A phenylalanine on a short strand lies at the heart of this site, flanked by acidic residues, a proline-bearing loop and a partly hydrophobic helix. The target is a RidA family protein from Gammaproteobacteria, and the binder is an 88-residue minibinder.

Target sequence: MGAEYIHVPGSGEFCKAINGCDAKRVGNHIFISGQVGVKWGKAMDDFEVLPTDEAQVRQTWLNIQTVLEAAGGSPRDIVQIEQFVVDDEDAEIPFADKVMTIFDVKRELLPDAIPTGSAMGVTHLALPGLMVEIPVEAIVTP

Starting binder: MSIEELAKKIIRKIVEENPELSEKLKRGLIVVITMKFGGYSVKVKIARETKKESLWVIRLEKGDETYVVFATLEKKTKEVKILGIFNV

Here is the predicted structure of the unmutated complex.
Amino acid sequence: MGAEYIHVPGSGEFCKAINGCDAKRVGNHIFISGQVGVKWGKAMDDFEVLPTDEAQVRQTWLNIQTVLEAAGGSPRDIVQIEQFVVDDEDAEIPFADKVMTIFDVKRELLPDAIPTGSAMGVTHLALPGLMVEIPVEAIVTP
Amino acid sequence: MSIEELAKKIIRKIVEENPELSEKLKRGLIVVITMKFGGYSVKVKIARETKKESLWVIRLEKGDETYVVFATLEKKTKEVKILGIFNV
């Protein structure tokens, strides 16, 4: 009955260092730490905060897919998402367009993911240049 | 010397010794520098630059000790701020 802790290459080392995990699975429930627009290499110091909003959005969904698969889930198992989006007046695109782009990229990359959720603006995220963070909850069904 | 002080000195040394750094970062180039400092083997990556600051990630290795430091360097003031120090 124990919990399973998921650590993927790169982000997993960072998560261990802060006493956390990329995902935690308890039975059929998968809880995924907020994923961001970072392209991870093999270690916590081997990453890039991607330079454009579109690249970050795409990478965020790819990172979610990677962690979800490592936890034994699939896109159809995603039940809930939250979108934390930086609302910066100097941004490349308007805030509402950022939110719609996030949904459009999800539909393209994870078409079977039909979750509940919300989207909201924040002033900044944990590292300079991050524009999006998305925590995910999934429930694996037989 | 604390890991915090060591990281600050490393960042300042790199900035002093690499006048082309600003130009490379403007071009979007990823900058990775390796060196020895304070008895550590050091790998520095500048992982992002914004209008106001750059994000620095520093791996410090000495024997079995490994630290990773996340820091920012403010462009205007040259102030270094330590975001976190992790013993990995």
């Amino acid at each position: 009955m124990g919990a399973e802790y998921i650590h993927v290459p790169g982000s997993g080392e960072f998560c261990k260092a802060i006493n956390g995990c990329d995902a935690k699975r308890v039975g059929n429930h998968i809880f995924i730490s907020g994923q961001v627009g970072v392209k991870w290499g093999k270690a916590m110091d081997d990453f890039e905060v991607l330079p454009t909003d579109e690249a970050q959005v795409r990478q965020t969904w790819l990172n979610i897919q990677t962690v979800l698969e490592a936890a034994g889930g699939s896109p159809r198992d995603i039940v809930q998402i939250e979108q934390f989006v930086v609302d910066d007046e100097d941004a490349e695109i308007p805030f509402a367009d950022k939110v719609m782009t996030i949904f459009d990229v999800k539909r393209e990359l994870l078409p079977d993911a039909i979750p509940t959720g919300s989207a909201m603006g924040v002033t900044h995220l944990a590292l300079p240049g991050l524009m999006v963070e998305i925590p995910v909850e999934a429930i694996v069904t037989p | 010397m604390s890991i915090e002080e060591l990281a600050k000195k490393i960042i300042r040394k790199i900035v002093e010794e690499n006048p082309e750094l600003s130009e490379k970062l403007k071009r979007g180039l990823i900058v990775v520098i390796t060196m020895k400092f304070g008895g550590y083997s050091v790998k520095v990556k500048i992982a992002r630059e914004t209008k106001k600051e750059s994000l620095w990630v520093i791996r410090l290795e000495k024997g079995d000790e490994t630290y990773v430091v996340f820091a920012t360097l403010e462009k205007k003031t040259k102030e270094v701020k330590i975001l976190g120090i992790f013993n990995v």

The binder's sheet covers that phenylalanine, target F47, with A47, L55, V57 and F70. All structures and binding effects here are computed, and experiments would be needed to confirm them. Each design makes its binder substitutions in the best design so far, initially the starting one.

What does R48→E do in the binder's loop?

Prediction: The design is expected to be a weaker binder. Arginine lies against target V49, P51 and G129 and hydrogen-bonds to the backbone of L50 and G129. With glutamate, no reliable pose emerges, possibly because a shorter, acidic side chain cannot donate those bonds.

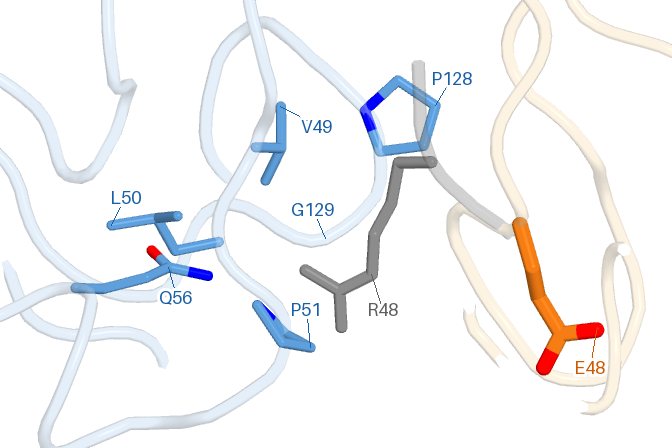
R48→E overlaid on the earlier pose, with the old side chain gray, the new one orange, and target residues including V49, L50, P51 and G129 blue. Throughout, dashed lines are the polar contacts of just the one model drawn; the discussion ignores those that don't recur across predictions.

How does R59→P fare in the binder's third strand?

Prediction: The modelled interface deteriorates. Arginine's salt bridge to target D45 is removed, and the binder's placement becomes uncertain. Proline also lacks a backbone NH and may disturb the strand.

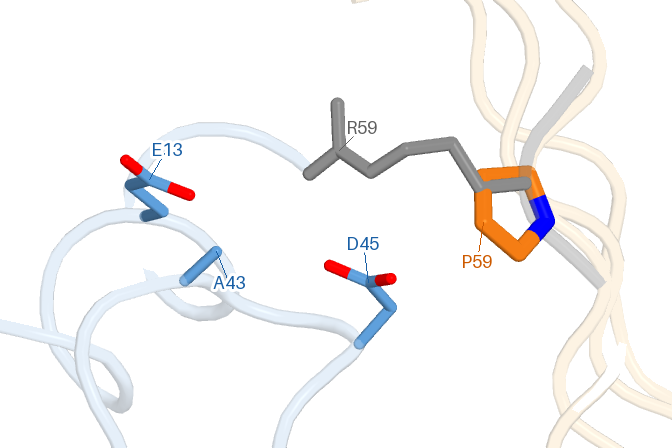
R59→P near target E13, A43 and D45.

What follows from V68→D in the fourth strand?

Prediction: This design is far less likely to bind, by the model. Valine rests against target M44 and D45, whereas the aspartate design has no dependable pose. Burying a negative charge beside target D45 is probably costly.

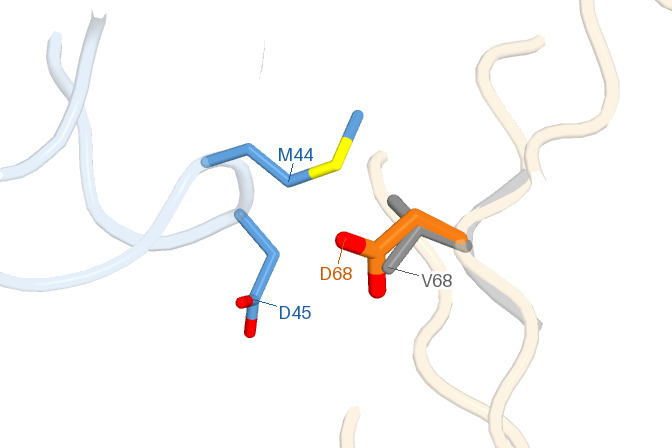
V68→D overlaid on the earlier pose, beside target M44 and D45.

What about E53→M in the third strand?

Prediction: It comes out about level. Either side chain contacts target P128, suggesting that charge matters little here. Binder A47 gains a backbone hydrogen bond with target V49, while binder R48 loses its bond to target G129. The substitution is not kept.

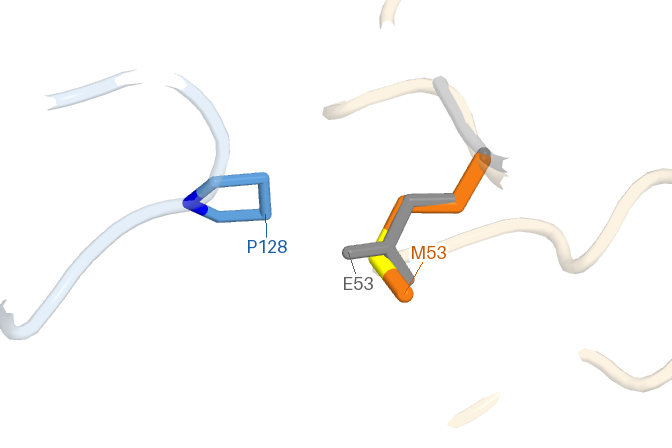
E53→M beside target P128.

How does the second strand take K43→R/A47→M?

Prediction: Expected binding hardly changes. Binder K43 only grazes target D45, and arginine finds no lasting partner. Methionine keeps alanine's contact with target F47 and reaches E48, but binder R48 no longer rests on target V49.

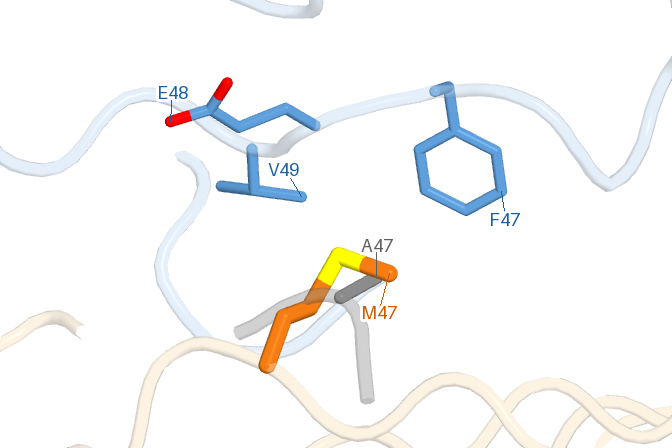
A47→M with target F47, E48 and V49.

What happens with T72→M in the fourth strand?

Prediction: The design comes out behind. Both residues contact target P128, but binder T50 loses its own contact with that proline. The longer methionine may crowd its neighbour away.

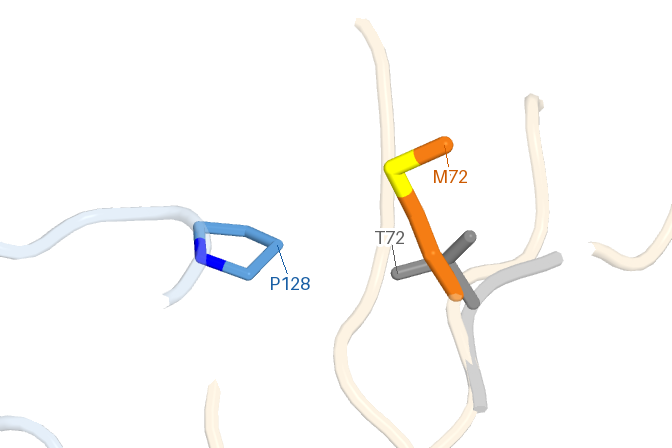
T72→M beside target P128.

What is the effect of A47→T?

Prediction: The modelled interface is about as good as before. Alanine sits against target F47, while threonine only brushes F47, E48 and V49. Binder R48 trades a backbone hydrogen bond at target G129 for one at P51. Alanine stays.

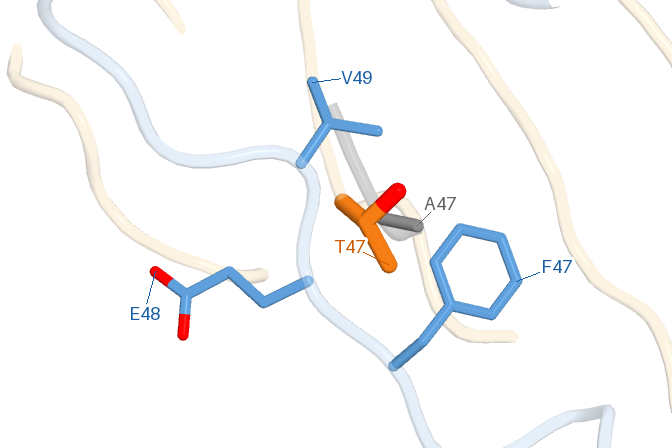
A47→T with target F47, E48 and V49.

How does K45→I fare in the second strand?

Prediction: A weaker binder is expected. Lysine forms a salt bridge with target D46 and a hydrogen bond to the backbone of target F47. Isoleucine's nonpolar side chain can make neither and merely skims target D45.

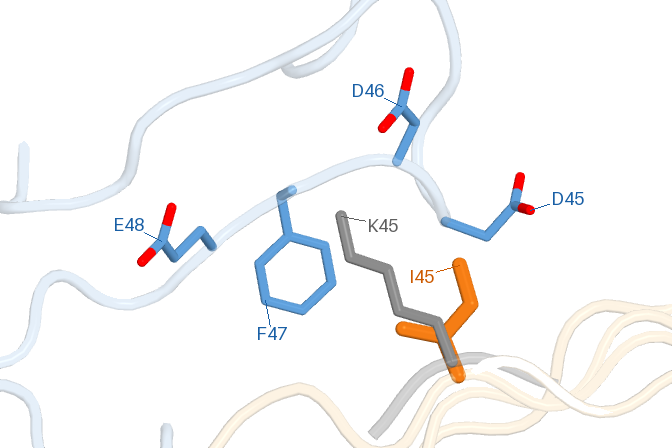
K45→I with target D45, D46, F47 and E48.

What does K51→V do in the loop?

Prediction: Binding is about as likely, by the model. Lysine has only a glancing contact with target D90, and valine has no consistent partner, so the position seems peripheral. Binder A47 gains a backbone hydrogen bond with target V49, without evident benefit.

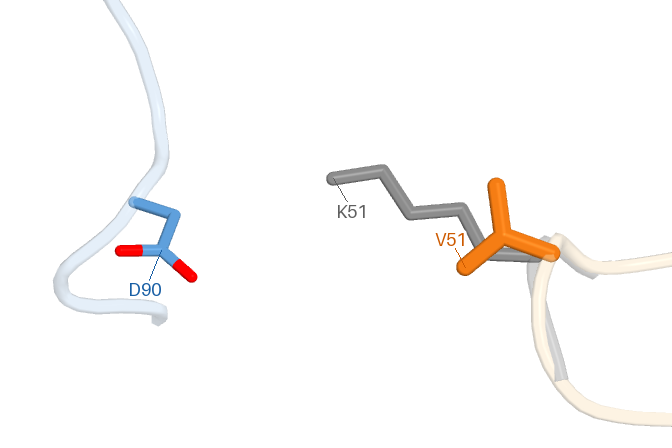
K51→V near target D90.

What comes of E53→M/V68→N?

Prediction: The pair falls behind. No reliable pose remains to show the former contacts with target P128, M44 and D45. Because E53→M alone is neutral, V68→N is the likely cause. Asparagine is uncharged, so polarity itself may be unwelcome in valine's place.

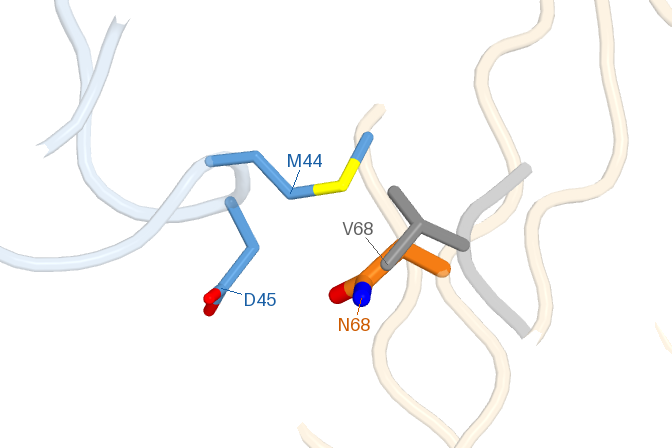
V68→N beside target M44 and D45.

How does the fifth strand take F86→D?

Prediction: The design is expected to be a much weaker binder. Phenylalanine covers a hydrophobic patch formed by target F14, A17, I18 and M44. Small, charged aspartate is presumably a poor match for that surface, and the binder finds no settled position.

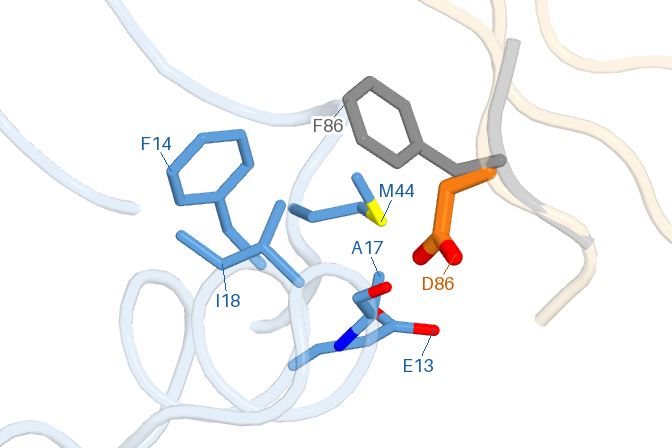
F86→D overlaid on the earlier pose, with target F14, A17, I18 and M44.

What about E53→M/V88→K?

Prediction: The modelled interface holds steady. Methionine preserves the contact with target P128. At the binder's C terminus, valine only grazes target E13 and M44, while lysine lies against E13 and forms a salt bridge. Water may compete with that pairing, leaving little net gain. Neither substitution is kept.

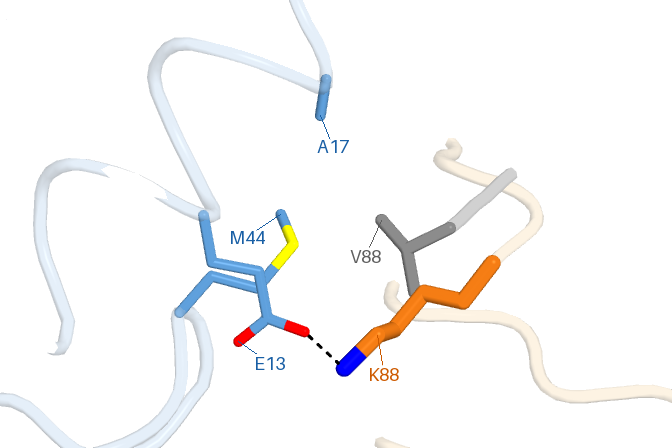
V88→K with target E13, A17 and M44.

What follows from K45→Y?

Prediction: This design comes out far behind. Lysine's bonds to target D46 and F47 are removed, and no trustworthy pose results. Like isoleucine, tyrosine lacks the positive charge, and its bulky ring may add to the penalty.

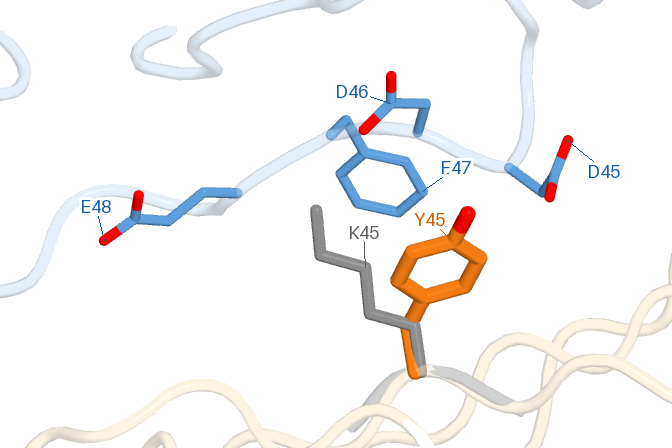
K45→Y overlaid on the earlier pose, with target D45, D46, F47 and E48.

What happens with K45→R?

Prediction: The design is expected to be a stronger binder. Arginine keeps the salt bridge with target D46 but drops the hydrogen bond to F47, while binder A47 gains a backbone-to-backbone bond with target V49. The longer side chain may preserve the charge pair while letting the strands align. This becomes the best design so far.

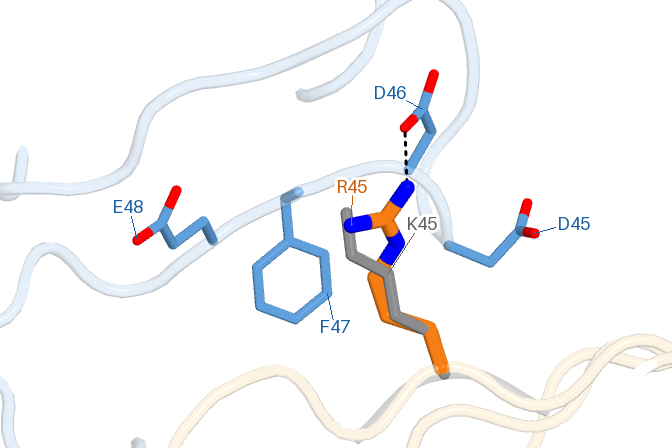
K45→R with target D45, D46, F47 and E48.

What does G84→M do in the fifth strand?

Prediction: The modelled interface improves. Glycine has no regular target contact, and methionine just reaches target F14. Meanwhile, binder R59 loses a salt bridge to target E13, and binder F70 loses contact with target M44. Extra hydrophobic cover may help, but the contacts do not clearly explain the gain. M84 is carried forward with R45.

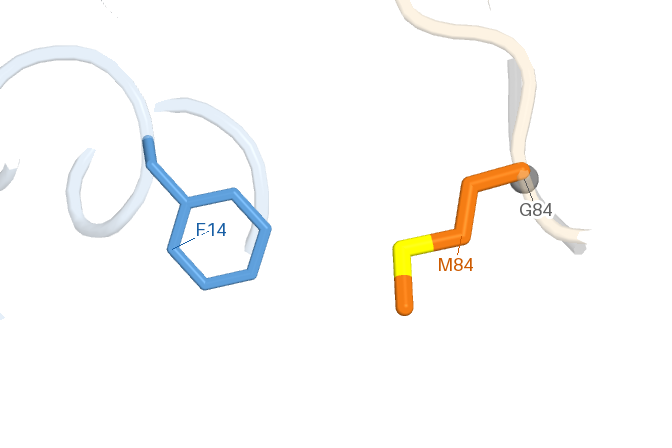
G84→M beside target F14.

How does R48→H fare?

Prediction: Binding is much less likely, by the model. Histidine still contacts target V49 and G129 and hydrogen-bonds to the V49 backbone, but loses arginine's contact with P51 and its bonds to L50 and G129. Binder F70 regains target M44. As with glutamate, shorter reach may be the problem.

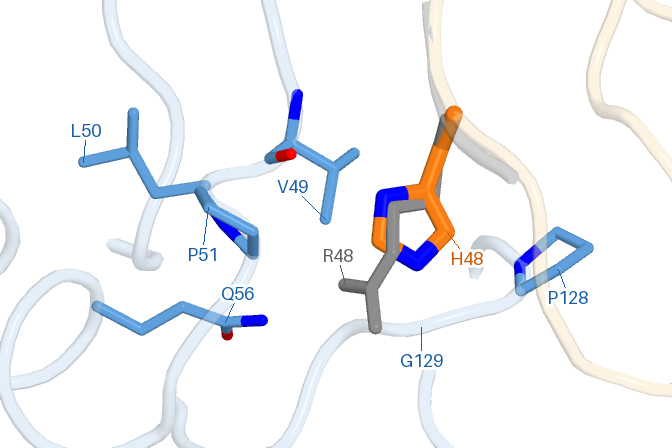
R48→H with target V49, L50, P51 and G129.

What comes of F86→Y/V88→L?

Prediction: The modelled interface deteriorates sharply. Tyrosine meets the same target patch as phenylalanine, and leucine sits more firmly than valine against target E13 and M44. Binder I30 and F70 also gain contacts with target E48 and M44, respectively. These contacts do not explain the loss. Burying tyrosine's hydroxyl could be costly, but neither substitution is tested alone.

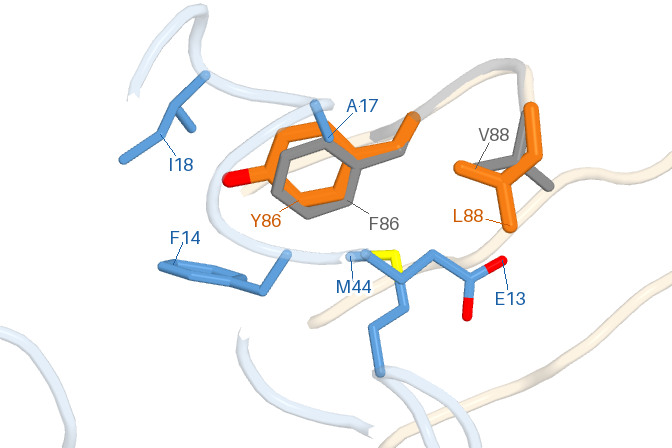
F86→Y/V88→L with target E13, F14, A17, I18 and M44.

What is the effect of A47→Q/E49→P?

Prediction: The pair comes out ahead. Alanine rests on target F47 and pairs with the V49 backbone, whereas glutamine hydrogen-bonds to the backbones of both. Binder E49 has no stable partner, but proline nestles against target V49 and P128 and may stiffen the loop. Binder I30 gains contact with target E48, binder R45 bonds to the target F47 backbone, and binder R59 recovers its salt bridge with target E13. Binder R48 stops resting against target V49, P51 and G129. Neither substitution can be credited separately, and both are kept.

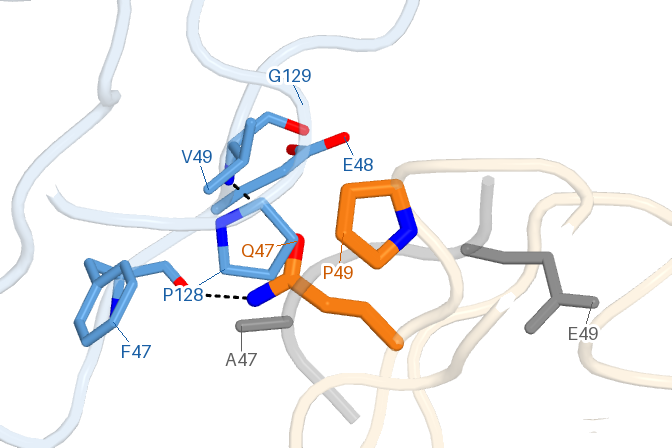
A47→Q/E49→P with target F47, E48, V49, P128 and G129.

The best design overall carries K45→R/A47→Q/E49→P/G84→M. It has a confidently modelled interface and is expected to be a much stronger binder than the starting design.

Final binder: MSIEELAKKIIRKIVEENPELSEKLKRGLIVVITMKFGGYSVKVRIQRPTKKESLWVIRLEKGDETYVVFATLEKKTKEVKILMIFNV

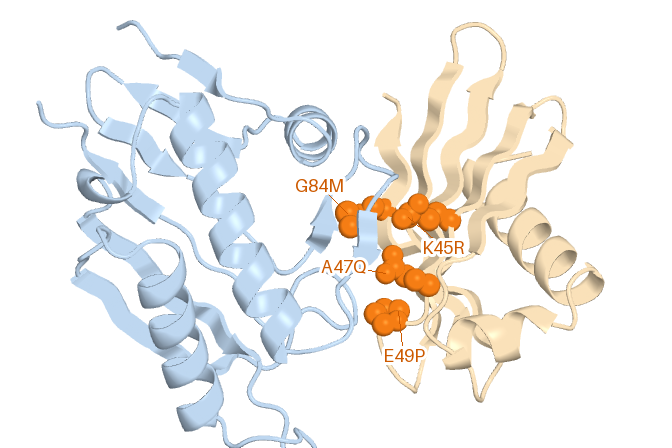
The final complex, with the target pale blue, the binder pale orange, and side chains that differ from the start as orange spheres.

The predictions favor a binder sheet with a nonpolar middle: L55, V57 and F70 around target F47, valine at binder position 68 against target M44, and phenylalanine at 86 over target F14, A17 and I18, with methionine at 84 nearby. Beside this they favor positive charge, with arginine at binder 45 for target D46 and at binder 59 for target D45 and E13. Glutamine at binder 47 and proline at 49 are favored as a pair, bonding to the target's strand backbone and fitting against its V49 and P128. Arginine remains the best residue tried at binder 48, although its earlier contacts are not prominent in the final interface.

The predictions disfavor polar residues at binder 68, aspartate at 86, uncharged replacements at 45, proline at 59, methionine at 72 and the F86→Y/V88→L pair. They show little to gain from the substitutions tried at binder 43, 51 and 53, or from a salt bridge at the C terminus.